The target is caffeoyl-CoA O-methyltransferase from Mesangiospermae.

Target sequence: MMTSPDEAQFFSMLLKLINAKNTMEIGVFTGYSLLATALAIPDDGKILALDITKEHYEKGLPIIQKAGVAHKIDFREGPALPLLDQLIQDVSSTKEKYHGTFDFVFVDADKDNYVNYHKRLIELVKVGGVIGYDNTLWGGSVVAPPDADLDEHFLYLRDFVQELNKALAVDPRIEICQISIADGVTLCRRIG

Starting minibinder sequence: GLSRDEVRAVVTDFARQYPNVFFDDDDEAMERFIDEFVDAFMRRPGARRPVTPQQLQSYALFVAFSDALGYASTEEAFDLMGV

Co-folded model of the target and the binder:
């Protein structure tokens, strides 16, 4: 699913305001949000882009290359959790490159792993850095009428979004702000 | 809301930033994109509301990217955006 353009415009502004250079994106799809981010960060900025499959990214990559910003992108195919664990557990000289170094992280992926991503991302984002979780408010869908024929998969994902929201609310290492754009964005600023 | 001429000016500025990326340096393709975008946007309820040039450029990026991938036509892209 492509990120909405209002959301992309919001993150473009945010990235500039925080002077983000070292970023991560979990969930790439065709690369629309990746292109928008790449256009917003400085020429020497970097995006570590994670997706379970490169199939859709490969369709968007020629456009990103023509835009002149593909040099900013380090795409890694595979399940995100093992990749995140590898970044955290690398105690050699590469620990300095990842642990506590990301200015900004955008998560637009499998909702049932958002809590698991948070456990890793809090160690990877710098103090003062920001994690953005997409699709965390679900607007009016959580108040559907009793006679609505709700999809069981939708209800399953809603439970995980609610679980993330509970975990974030009690995490003393962050401050949060929930913004009603698209299906909701939760910003987490690391404070400790 | 923005006039048709104001919308066209913003979309033209967007298209001229990316002449190769989305249009393969084909001026006729660029003009068709501009015409189609302006026509589609001005028919939408969103055209009667305040919108900034930056928001319009973000819409234009979405439409151009979606069209270049063959993912959606201009009208389909506006439906997806909910504008």
């Amino acid at each position: 699913m492509m990120t909405s353009p209002d959301e992309a415009q919001f993150f473009s502004m945010l990235l500039k305001l925080i002077n983000a250079k070292n970023t991560m994106e979990i969930g790439v799809f065709t690369g629309y949000s990746l292109l928008a981010t790449a256009l917003a960060i400085p020429d020497d900025g970097k995006i570590l882009a994670l997706d379970i499959t490169k199939e859709h990214y490969e369709k968007g990559l020629p456009i990103i290359q023509k835009a002149g910003v593909a040099h900013k992108i380090d795409f890694r195919e595979g399940p995100a959790l093992p990749l995140l664990d590898q970044l955290i557990q690398d105690v050699s000289s590469t620990k300095e490159k990842y642990h506590g170094t990301f200015d900004f992280v955008f998560v637009d992926a499998d909702k049932d792993n958002y809590v698991n991503y948070h456990k890793r991302l809090i160690e990877l984002v710098k103090v003062g850095g920001v994690i953005g979780y997409d699709n965390t408010l679900w607007g009016g869908s959580v108040v559907a009428p009793p006679d609505a024929d709700l999809d069981e998969h939708f209800l399953y994902l809603r439970d995980f979004v609610q679980e993330l929201n509970k975990a974030l609310a009690v995490d003393p290492r962050i401050e949060i702000c929930q913004i009603s754009i698209a299906d909701g964005v939760t910003l987490c600023r690391r404070i400790g | 809301g923005l006039s048709r001429d104001e919308v066209r000016a913003v979309v033209t500025d967007f298209a001229r930033q990316y002449p190769n990326v989305f249009f393969d340096d084909d001026d006729e393709a660029m003009e068709r994109f501009i015409d189609e975008f302006v026509d589609a946007f001005m028919r939408r309820p969103g055209a009667r509301r305040p919108v900034t040039p930056q928001q319009l450029q973000s819409y234009a990026l979405f439409v151009a990217f979606s069209d270049a991938l063959g993912y959606a036509s201009t009208e389909e892209a506006f439906d997806l955006m909910g504008v």

All structures and outcomes described here are computed predictions rather than measurements, and real binding may differ.

The first step applies N20S, Y59W, A68I and Y71F to the starting binder, and the result is far inferior by the score. The edited positions keep their contacts, and F71 adds the target's F29. Binder S58 loses its packing against target Q9, but these small shifts do not explain so large a drop. The starting design remains the running best.

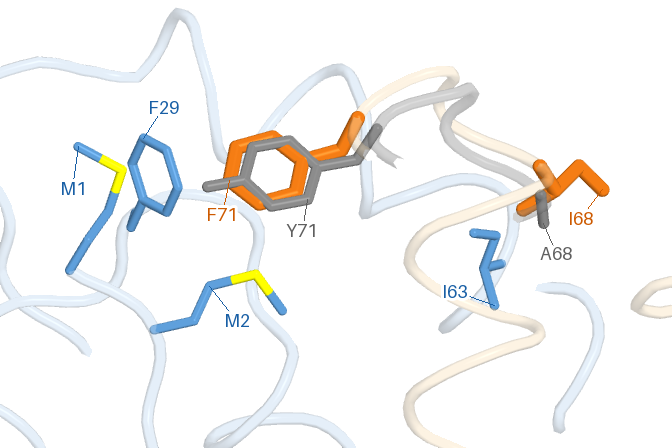
Y71F and A68I near target M2, F29 and I63, with old side chains in gray, new ones in orange and target residues in blue. The close-ups each come from a single predicted structure, whose polar contacts are dashed; the discussion ignores those that don't recur across predictions.

With V21D and S58N, the design is far inferior to the running best. Binder V21 originally rests on target K66 and A67, while S58 hydrogen-bonds to the backbone of target P5. The variant cannot be placed reliably on the target. A charge at a nonpolar contact or a longer side chain at 58 could be responsible.

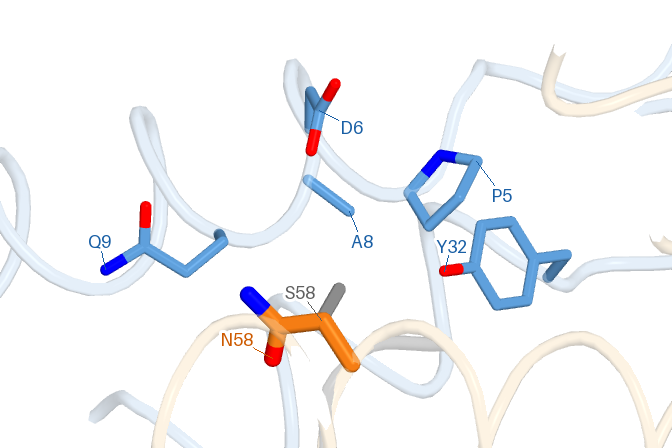
S58N, overlaid on the earlier design's pose, near target P5, Q9 and Y32.

Pairing F62L with L69M gives a far inferior score. L62 touches the same target residues as the phenylalanine, M2, P5 and Y32, while M69 trades target T30 for G60. Binder S58 again loses target Q9. Leucine may cover this patch less fully than a flat ring, although the two edits are not separated.

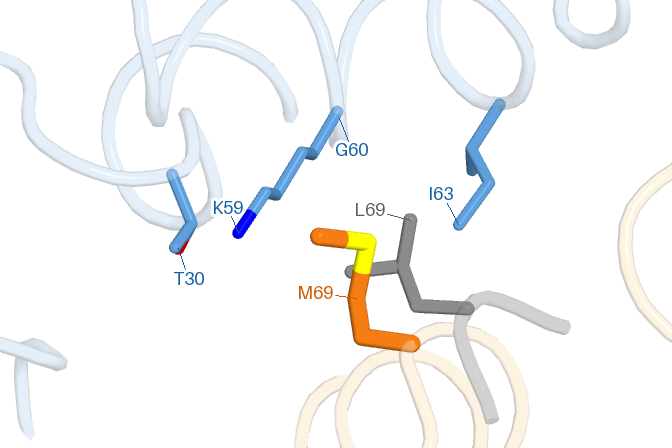
L69M beside target T30, K59, G60 and I63.

The next step, S58M, Y59W, F65Q and M81L, is inferior by the score. Binder F65 spans target M2, T30, G31, Y32, L35 and I63. Glutamine gains a hydrogen bond to the T30 backbone but packs only against Y32, which suggests a costly loss of nonpolar burial. M58 gives up the bond to target P5 while gaining contact with A8 and a backbone hydrogen bond to Y32.

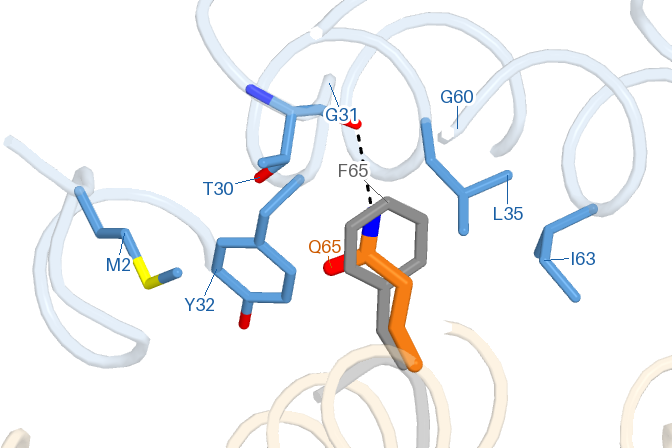
F65Q among target M2, T30, Y32, L35 and I63.

F22Q, L61Q, F62N and F65L together score as far inferior, and the predicted placement is uncertain. The original side chains cover a largely hydrophobic target surface that includes M2, Y32, L39 and I63. Making three of them polar and shrinking the fourth probably removes much of that packing.

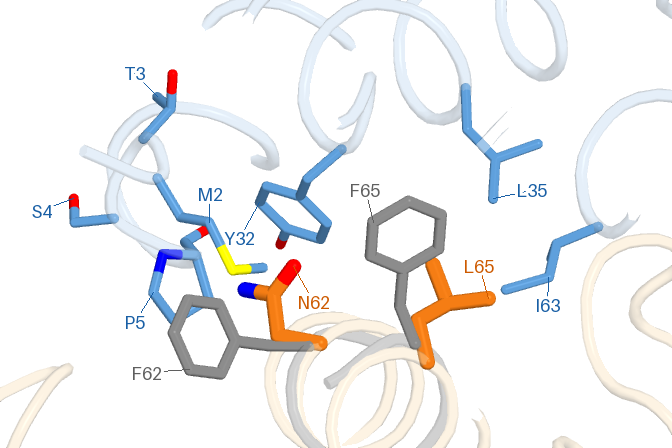
F65L and F62N, superimposed on the earlier design's pose, with target M2, P5, Y32 and I63.

A variant carrying F22L and S66N is also far inferior by the score. Binder F22 lies against target I63, which leucine only grazes, whereas N66 makes fuller contact with target M2 than serine does. The reduced reach at 22 is a plausible cause, though an amide beside methionine may also be unfavorable.

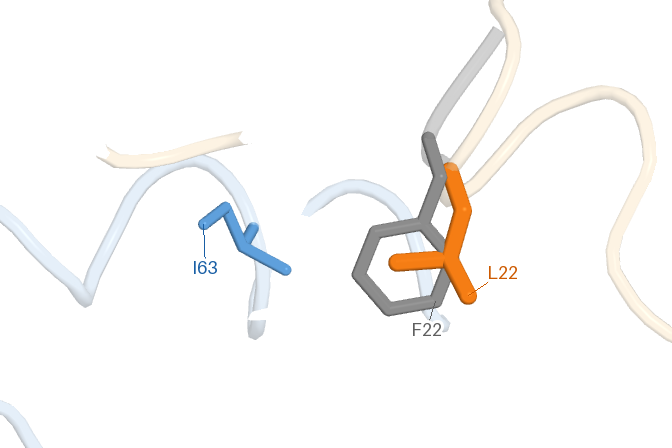
F22L next to target I63.

When F22L is combined with S58R, the score is again far inferior. No dependable pose emerges, so the new contacts are unknown. The edits remove both the ring on target I63 and the hydroxyl at target P5, where a long, charged arginine may be hard to accommodate.

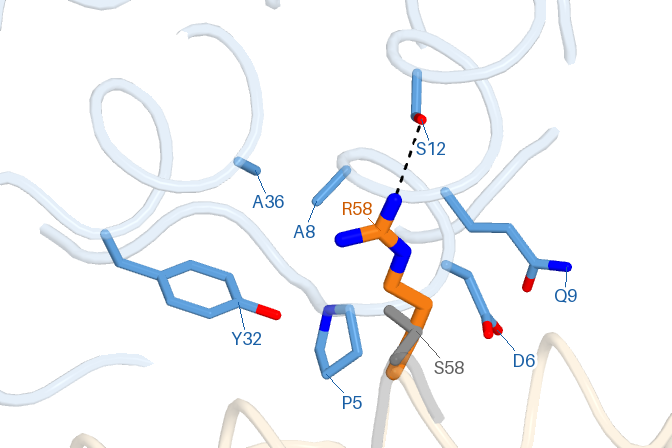
S58R with target P5, D6, Q9, S12 and Y32.

F22V, Q54L, L61I and M81R yield a design far inferior to the running best. Its position on the target is unresolved. Before the edits, binder F22 meets target I63, L61 meets Y32 and L39, and M81 meets P5. Smaller, differently branched or charged side chains may suit these contacts poorly, but no single edit can be blamed.

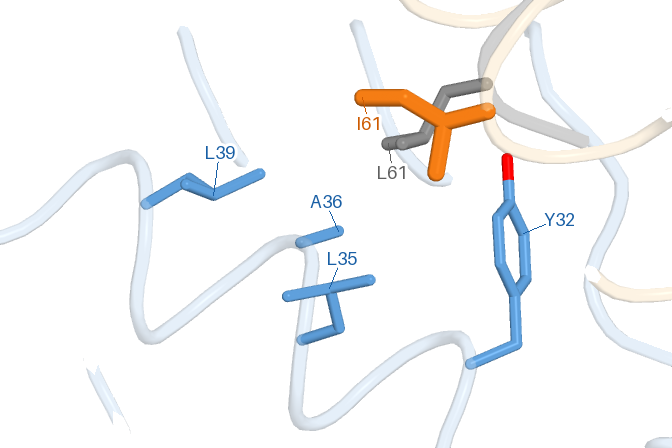
L61I near target Y32, L35, A36 and L39.

The step comprising L61A, F62L, F65Y and Y71F proves far inferior by the score. Y65 keeps most of the phenylalanine's contacts and adds a hydrogen bond to the backbone of target T30. However, A61 loses target L39 and scarcely reaches Y32, and binder S58 and Y59 lose their hydrogen bonds to target P5 and D6. These losses may outweigh the new bond.

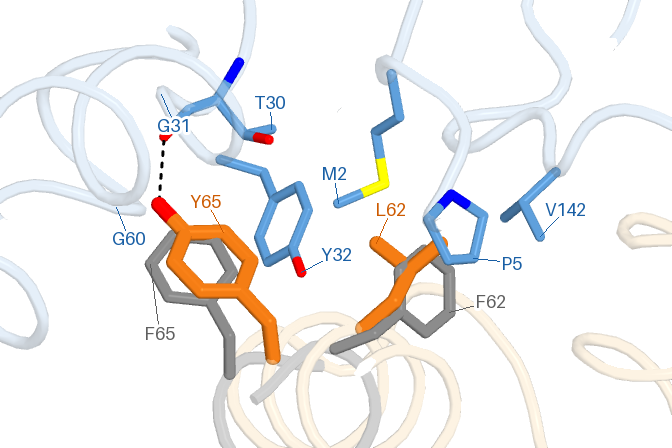
F65Y and F62L with target M2, P5, T30 and Y32.

G46A, R49E, V51I and E75D leave the score essentially level. These binder positions, three in a loop and one in helix 5, make no sustained contact with the target before or after editing, which is consistent with the result. The starting design is still the running best.

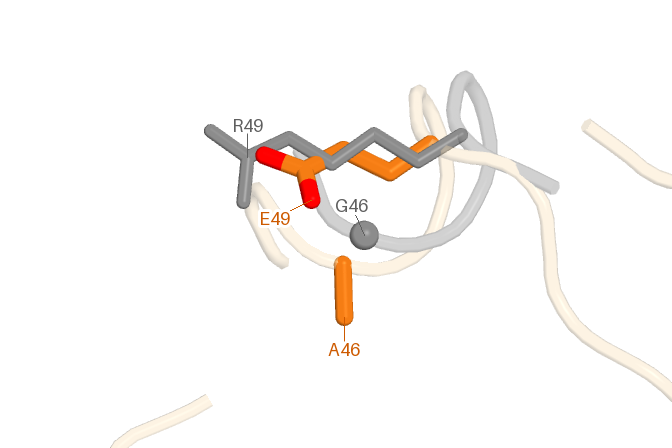
G46A and R49E, with no target residue close enough to be drawn.

After F62L and S66A, the design is inferior by the score. L62 retains target P5 and Y32 but loses M2, and A66 gives up the serine's marginal contact with the same methionine. Poorer coverage of the target's N-terminal loop is a likely explanation.

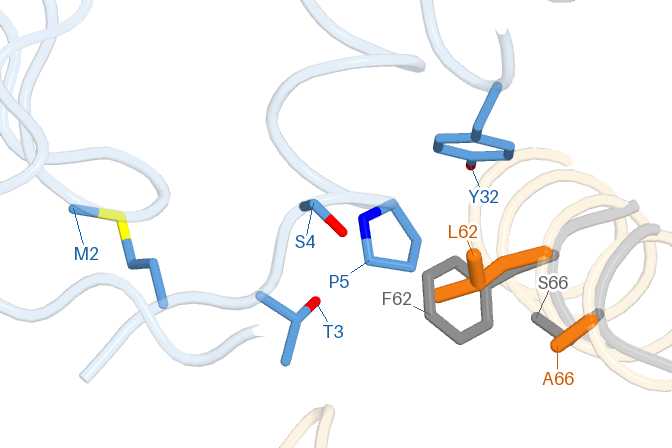
F62L and S66A beside target M2, P5 and Y32.

The step comprising F62H, F65Y, Y71L and M81I is superior by the score. In binder helix 4, H62 keeps a ring against target M2, P5 and Y32 and adds a hydrogen bond to the T3 backbone. Y65 preserves the phenylalanine's broad packing while bonding to the backbone of target T30. L71 only brushes target M2 and T30, I81 stays on P5, and binder L69 exchanges target I63 for G60.

Loops often leave backbone groups available for hydrogen bonding, so rings bearing polar atoms plausibly suit this site. No edit is isolated, however, and F65Y also occurs in a far inferior variant. All four edits are carried into the new running best.

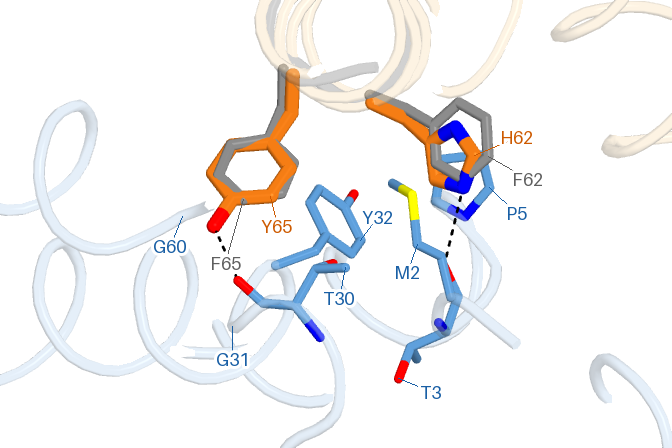
F65Y and F62H with target M2, T3, P5, T30 and Y32.

Adding Y18F and N20H produces a design superior to that running best. Binder Y18 and N20 only skim target L39 and K66, respectively, whereas F18 and H20 pack against them. Phenylalanine may suit the leucine better without a hydroxyl, and histidine offers a flat face to the lysine's aliphatic chain. Either edit could account for the gain, and both are kept.

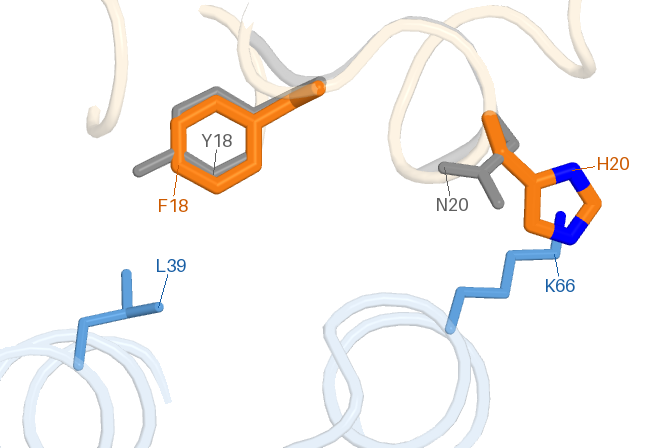
Y18F and N20H near target L39 and K66.

Against this updated running best, Q55N, S58F, A68Y and L69I are inferior by the score. N55 gains hydrogen bonds to target D6 and Q9, Y68 gains one to K66, and I69 swaps G60 for I63. F58 spreads onto target A8, Q9 and S12 but lacks the serine's bond to the P5 backbone. That loss may matter, though the generally richer contacts do not explain the decline.

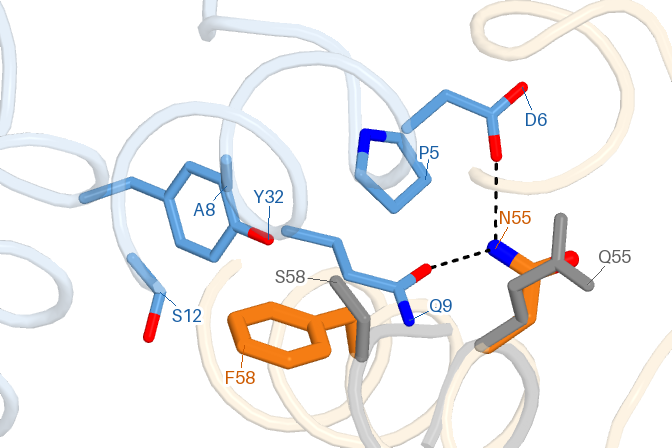
S58F and Q55N beside target P5, D6, A8, Q9 and S12.

Q55R with T74I is about equal to the running best by the score. R55 turns a glancing contact with target D6 into a salt bridge, but binder Y59 loses its hydrogen bond to that aspartate, so the effects may cancel. Binder position 74 has no lasting target contact with either side chain. Neither edit is retained.

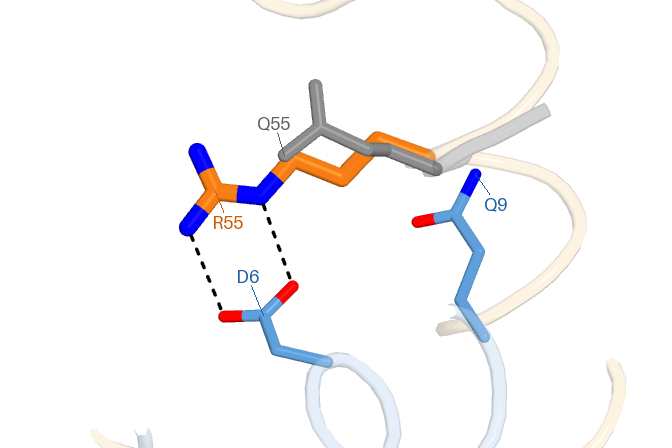
Q55R near target D6 and Q9.

The best design overall carries Y18F, N20H, F62H, F65Y, Y71L and M81I. It is superior to the starting design by the score, and its interface is predicted with confidence.

Final sequence: GLSRDEVRAVVTDFARQFPHVFFDDDDEAMERFIDEFVDAFMRRPGARRPVTPQQLQSYALHVAYSDALGLASTEEAFDLIGV

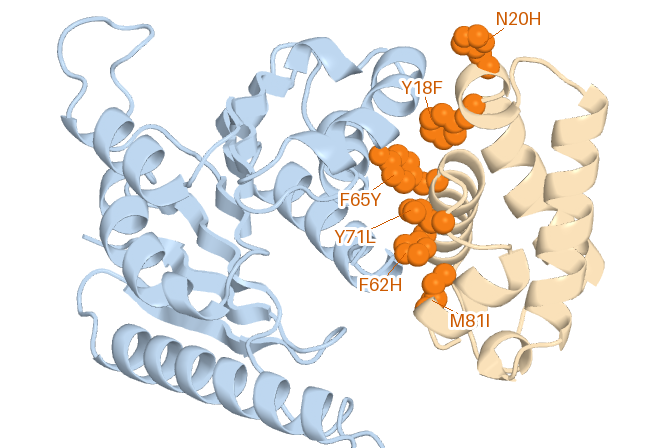
The whole final complex, with the target in pale blue, the binder in pale orange and side chains that differ from the start as orange spheres.

The predictions favor a binder whose helix 4 covers the target's hydrophobic surface around P5 and Y32 while hydrogen-bonding to nearby backbone. At the center, they favor rings with polar groups, with binder H62 reaching target T3 and Y65 reaching T30. Alongside these, the preferred design keeps a small serine at 58 for the target's P5 backbone, a tyrosine at 59 for D6 and a leucine at 61 for Y32. Around this core, nonpolar binder residues F18, F22 and I81 cover target L39, I63 and P5, respectively. Binder H20 and V21 pack against target K66, which also forms a salt bridge with binder D24.

Because the edits come in groups, the warnings for individual positions are tentative. The predictions disfavor variants that lose the ring at binder position 22, 62 or 65, replace L61, or enlarge S58. Extra contacts alone do not ensure stronger predicted binding, and the edits tested away from the interface show no clear benefit.